# Substitutions in a minibinder against an AAA family ATPase

The starting design was a 64-residue minibinder with two helices and a C-terminal tail, modelled against an AAA family ATPase.

Target sequence: MSLIILTGASGSGKTAIAQAIARDHARRLAVYHFDSIGVPSLDAMVRDHGSPEAWQRDKTIEWLERLVPQAQKGRGVLFEGQMRPSFVVEAAVVTRADDYRLILIDCDDATRRHRLSAERGQPELADANMMNWAAYLRREAHAFGLEILDTSHLSLEQSAGTVLKYLLD

Starting binder: MIEELIELIREAARVARRYARLLREAGGDPEALRRIRREAADAFWEIDQRLDSLGYTRSAFLRR

Computed backbone of the complex, before any changes:
Amino acid sequence: MSLIILTGASGSGKTAIAQAIARDHARRLAVYHFDSIGVPSLDAMVRDHGSPEAWQRDKTIEWLERLVPQAQKGRGVLFEGQMRPSFVVEAAVVTRADDYRLILIDCDDATRRHRLSAERGQPELADANMMNWAAYLRREAHAFGLEILDTSHLSLEQSAGTVLKYLLD
Amino acid sequence: MIEELIELIREAARVARRYARLLREAGGDPEALRRIRREAADAFWEIDQRLDSLGYTRSAFLRR
């Protein structure tokens, strides 16, 4: 059993970690990406949910409604996205997730800038707003007592290995 | 102010612990579960509105 949830700001390494695990363990583990459902326009988010924040909150709950039963049947489930930790915790409460782990995947600003610019080709994301968002997620992680995996000085293999241990015991 | 932000986030953590306990204590009673889930959702929603009013959460969802 395990439901492992990775969150973090863009550039933290969370998607790469999940993809590496999926490549090597797809037969044993179900790996899900929040954005696989698509990201609607801001206008659609406001129209249908009231705000982008409410959209993310509602979709986080929907995701856990789908994933918690799978984990309870004994399948290892890995789920990654950019959800606020508080939305994941709320979703876990209302879905009665009893055996899950939420991890903030994080890195320092220099590492984040490099990954976004050089590795993903998205230099426009490597700005102060993204760094402030990373800091906000750290505040939530601390308040909820969550584990933070700092990937600044870890290889992808080291980071994926750490996450995989939680999935397999 | 940052102190208000931190206190709202801590309040969310307290709400989460409270309602997780209440849902465990409700066992399998479907009416109690529905009621407690509604109360939890309302409590979280109120905190989210207060966090949003502080302006710290706005831009994160605009990235691609």

The binder's first helix lay against target Tyr136, Phe144 and Val93. Its second helix ran past target Val94, Glu90 and Arg57, while its tail reached target Pro52, Trp133 and Leu125.

All structures and all judgments of binding came from computation, not measurement. Each round was compared with the baseline, the best design up to that point.

## Round 1: F61W

With F61W, binding was predicted to be poorer. Binder Phe61, in the tail, had rested on target Pro52, Glu53 and Gln56. The variant could not be placed reliably, so any difficulty in fitting the larger ring remained conjecture. The baseline was unchanged.

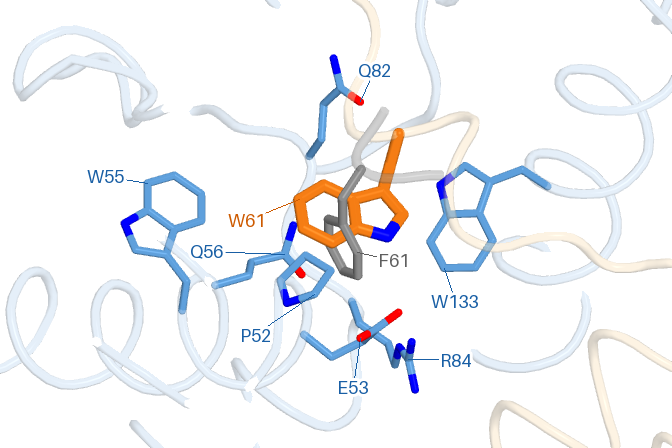
F61W near target Pro52, Glu53 and Gln56, with the old side chain in gray, the new one in orange and target residues in blue. The close-ups each come from a single predicted structure, whose polar contacts are dashed; the text counts only contacts that most of the models share.

## Round 2: Y56F

For the Y56F variant, predicted affinity fell, and tyrosine was retained. Binder Tyr56, just beyond the second helix, had packed against target Tyr136, which phenylalanine only grazed. The hydroxyl may have helped position the ring.

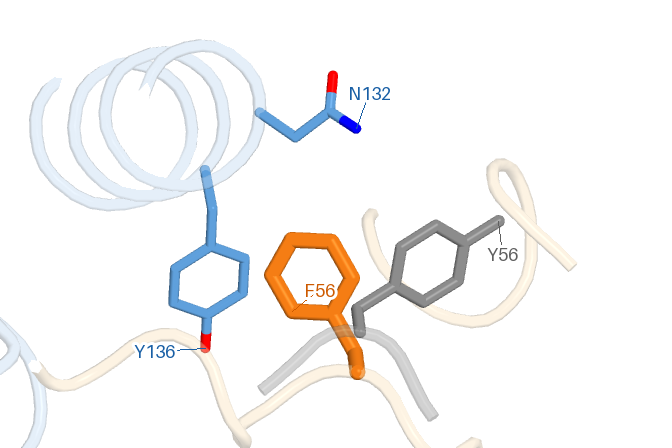
Y56F beside target Asn132 and Tyr136.

## Round 3: F61I

F61I left modelled binding essentially as it was and was not adopted. Isoleucine preserved the tail's contacts with target Pro52, Glu53 and Gln56 and added Met45, suggesting that this site accepted a nonpolar side chain without an aromatic ring.

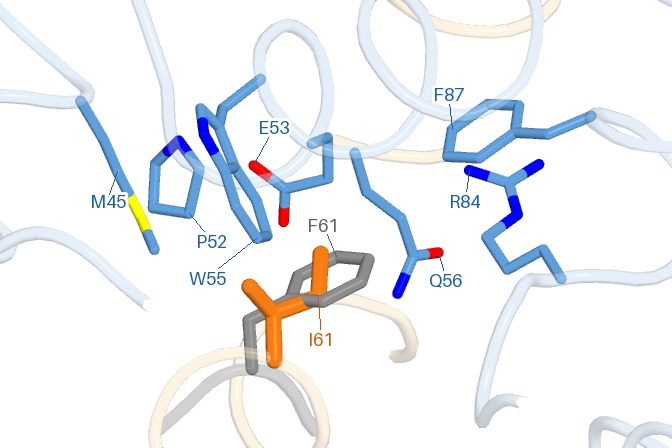
F61I among target Met45, Pro52, Glu53 and Gln56.

## Round 4: A12L

The A12L substitution greatly enhanced predicted affinity and entered the baseline. Binder Ala12, on the first helix, had scarcely reached target Phe144, whereas leucine packed against it. The longer side chain plausibly filled a gap and shielded the aromatic surface from water.

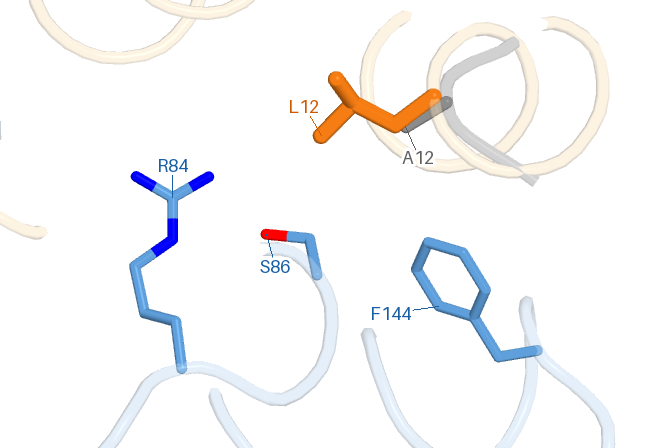
A12L near target Arg84, Ser86 and Phe144.

## Round 5: F44M

Per the model, F44M probably impaired recognition of the target, and it was discarded. Binder Phe44, on the second helix, had lain against target Glu90; methionine also reached Val89 and Phe144. However, contacts shifted along the first helix, and binder Gly27 lost its backbone hydrogen bond to target Arg96. The rigid ring may have seated the helices better than a flexible chain.

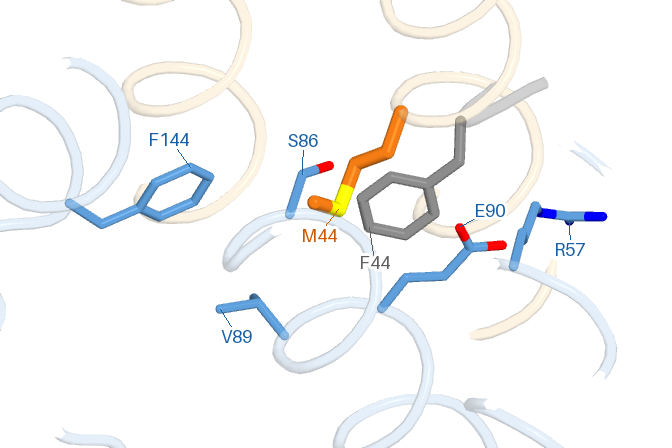
F44M with target Val89, Glu90 and Phe144.

## Round 6: Y19N

With Y19N, binding was expected to be much poorer, and no dependable pose emerged. Binder Tyr19, on the first helix, had only brushed target Val93, too little to explain the loss. Asparagine, which favors helices poorly, may have unsettled the binder's fold. Tyrosine stayed.

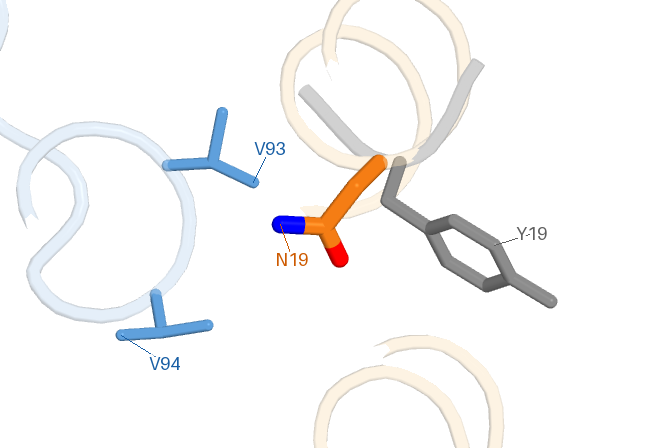
Y19N near target Val93 and Val94, with the variant laid onto the earlier design's pose.

## Round 7: A60V

For the A60V variant, computed affinity stayed about level, and the baseline stood. Binder Ala60, in the tail, had contacted target Trp133, and valine added Asn129 and Met130. Neighboring binder Phe61 lost contact with that tryptophan, possibly offsetting the extra packing.

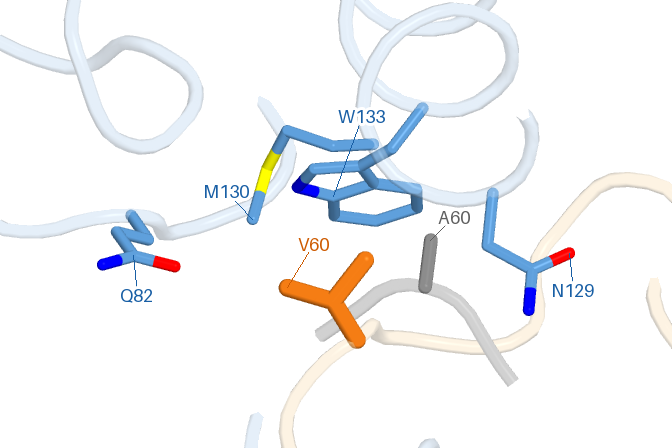
A60V beside target Asn129, Met130 and Trp133.

## Round 8: D48F

D48F boosted predicted binding and was carried forward. Binder Asp48, on the second helix, had formed salt bridges with target Arg57 and Arg84 but sat close to the similarly charged Glu90. Phenylalanine packed against target Arg57, Ser86, Phe87 and Glu90, while binder Trp45 gained contact with target Ala54 and Arg57. Relief of repulsion and added nonpolar contact apparently outweighed the lost salt bridges.

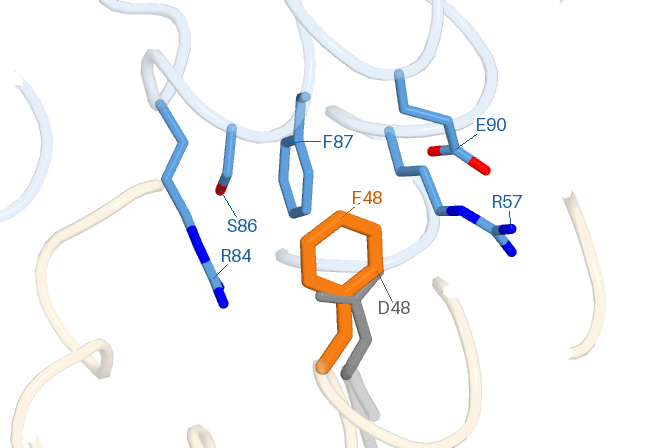
D48F among target Arg57, Arg84, Ser86, Phe87 and Glu90.

## Round 9: L5A+L33Y+F44Q+R64H

L5A+L33Y+F44Q+R64H sharply reduced predicted affinity and was rejected. Binder Leu5, Leu33 and Phe44 had packed on target Tyr136, Arg96 and Glu90, respectively, and the terminal Arg64 had lightly touched target Asp35 and Gln82, among others. The variant's placement was uncertain. Lost hydrophobic packing was a plausible cause, but no single substitution could be blamed.

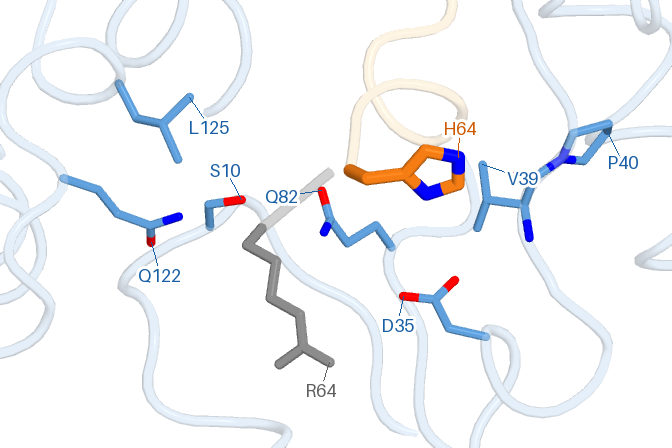
R64H near target Ser10, Asp35 and Gln82, with the variant laid onto the earlier design's pose.

## Round 10: F48V

Per the model, F48V probably left recognition intact; phenylalanine remained in the baseline. Valine kept only the contact with target Phe87, although binder Trp45 gained packing on target Glu53 and Phe87. The benefit in round 8 therefore seemed to owe more to removing aspartate than to adding a ring.

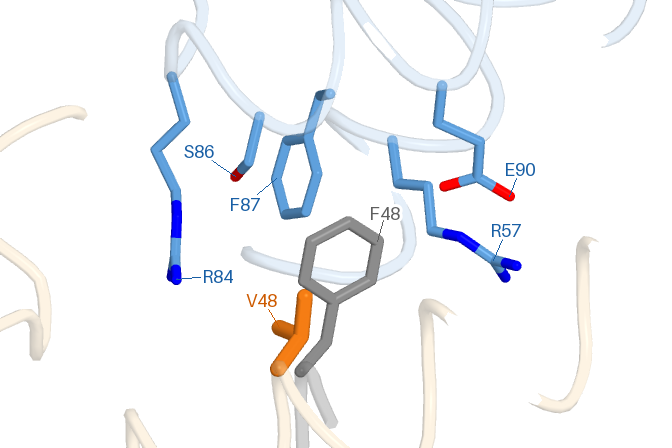
F48V near target Arg57, Phe87 and Glu90.

## Round 11: R58K

With R58K, binding was predicted to be comparable, and arginine was kept. Both side chains at this tail position were positively charged and made only marginal contact with target Glu53, so the interface changed little.

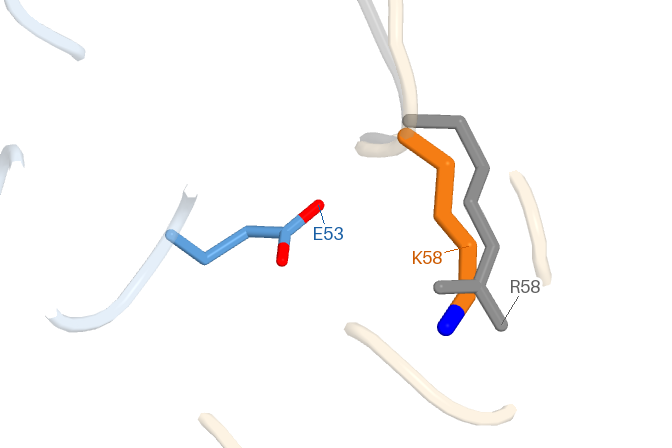
R58K beside target Glu53.

## Round 12: T57E

For the T57E variant, modelled affinity held roughly steady, leaving the baseline in place. Binder Thr57, in the tail, had packed on target Arg84, Trp133 and Tyr136; glutamate met Asn129 and Asn132 instead. In possible compensation, binder Tyr56 gained packing on target Trp133 and Tyr136, and binder Arg58 formed a salt bridge with target Glu53.

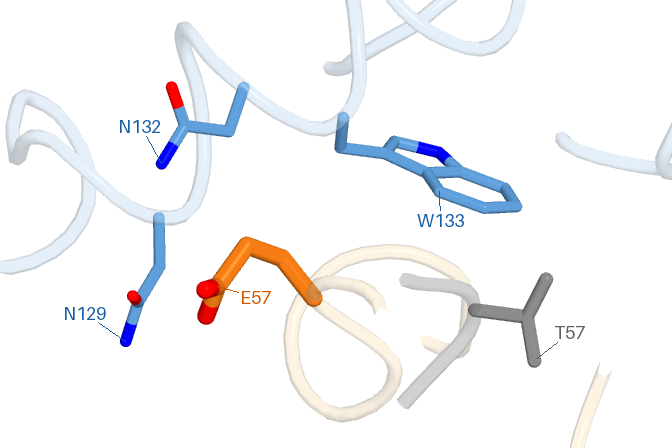
T57E near target Asn129, Asn132 and Trp133, with the old binder laid onto the new pose.

## Round 13: F61W

F61W, now on a baseline carrying A12L+D48F, left predicted binding about where it was and was not retained. Binder Phe61 had packed on target Pro52, and tryptophan extended to Trp55, Gln56, Gln82 and Trp133 without a net benefit. The contrast with round 1 suggested that tolerance of this ring depended on the rest of the interface.

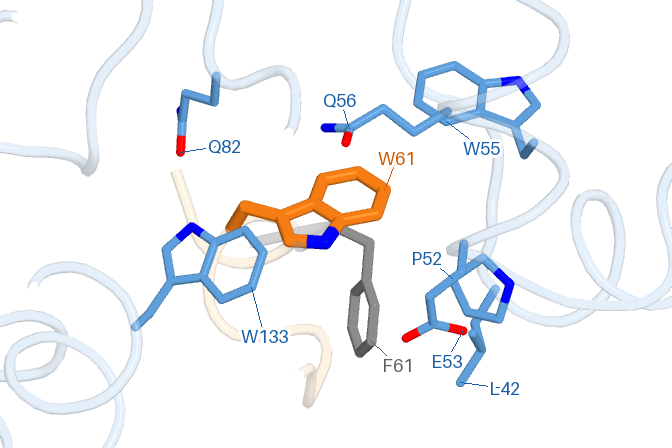
F61W among target Pro52, Trp55, Gln56, Gln82 and Trp133.

## Round 14: I2L+A41L+F48K+A60G

I2L+A41L+F48K+A60G enhanced predicted affinity and became the baseline. On the second helix, binder Leu41 preserved alanine's backbone hydrogen bond to target Arg57 and added packing on Val94. Binder Lys48 still contacted target Arg57 and Phe87 but exchanged Ser86 and Glu90 for Glu53 and Ala54; its long, positively charged chain may have suited this partly acidic patch. Binder Leu2 and Gly60 made lighter contact than their predecessors with target Arg139 and Trp133, respectively. The individual contributions were not separated.

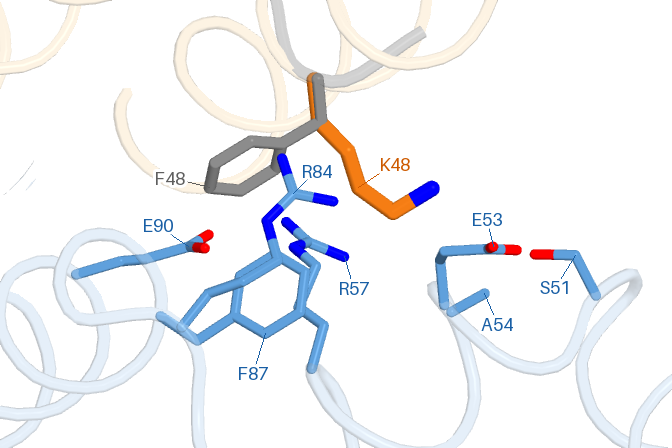
F48K among target Glu53, Ala54, Arg57 and Phe87.

## Round 15: L12A+L23Y+L33Q+L51R

Per the model, L12A+L23Y+L33Q+L51R probably impaired recognition, and it was set aside. Binder Tyr23 kept leucine's contacts with target Val93 and Arg96. Binder Gln33 replaced packing on that arginine with a hydrogen bond, while the one from binder Gly27 disappeared. Binder Arg51, on the second helix, hydrogen-bonded to target Tyr136 but brought positive charge close to target Arg84.

That repulsion or the reversal of A12L could have contributed. Contacts did not explain a cost at position 12, however: here alanine packed on target Phe144, which the baseline's leucine only skimmed.

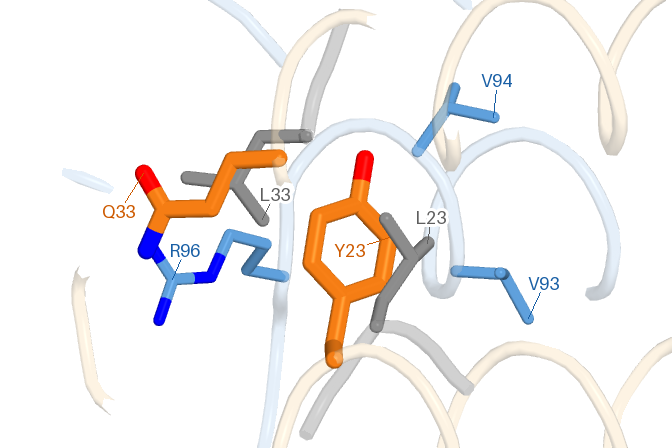
L23Y+L33Q near target Val93, Val94 and Arg96.

## Round 16: L2Y+R37F+L41M+T57L

With L2Y+R37F+L41M+T57L, binding was predicted to be far poorer, and the variant was dropped without a trustworthy pose. Binder Arg37, on the second helix, had formed a salt bridge with target Glu65 and a hydrogen bond to the Val94 backbone, neither of which a phenylalanine side chain could supply. Binder Leu2, Leu41 and Thr57 had also contacted target Arg139, Val94 and Tyr136, respectively, so the cause remained unresolved.

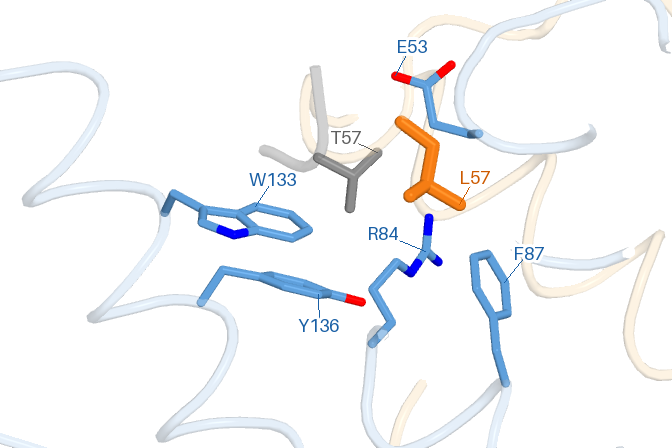
T57L near target Arg84 and Tyr136, with the variant laid onto the earlier design's pose.

## The best design and the target's preferences

The best design came from round 14 and differed from the start by I2L+A12L+A41L+D48K+A60G. It was predicted to bind far better than the starting design, with a confidently modelled interface.

Final binder: MLEELIELIRELARVARRYARLLREAGGDPEALRRIRREALDAFWEIKQRLDSLGYTRSGFLRR

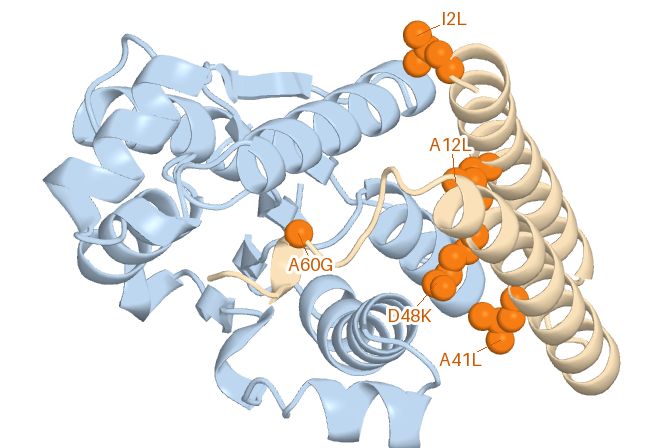
The whole final complex, with the target in pale blue, the binder in pale orange and side chains that differ from the start as orange spheres.

The predictions favored nonpolar side chains along the binder's first helix, with Leu5 and Ile9 on target Tyr136 and, most clearly, Leu12 near target Phe144. Binder Leu23, Leu33 and Leu41 covered the target's Val93, Val94 and Arg96 patch, supported by polar bonds from binder Gly27 and Arg37, although none was tested alone. Phenylalanine was preferred to methionine at binder position 44, and tyrosine to the alternatives tried at 19 and 56. Position 48 accepted phenylalanine, valine or, alongside other changes, lysine.

In the tail, positions 57, 58, 60 and 61 tolerated some variation, but added contacts alone brought no predicted gain. The models argued against aspartate at 48 near target Glu90, against asparagine at 19 and, less conclusively, against replacing several interface anchors at once.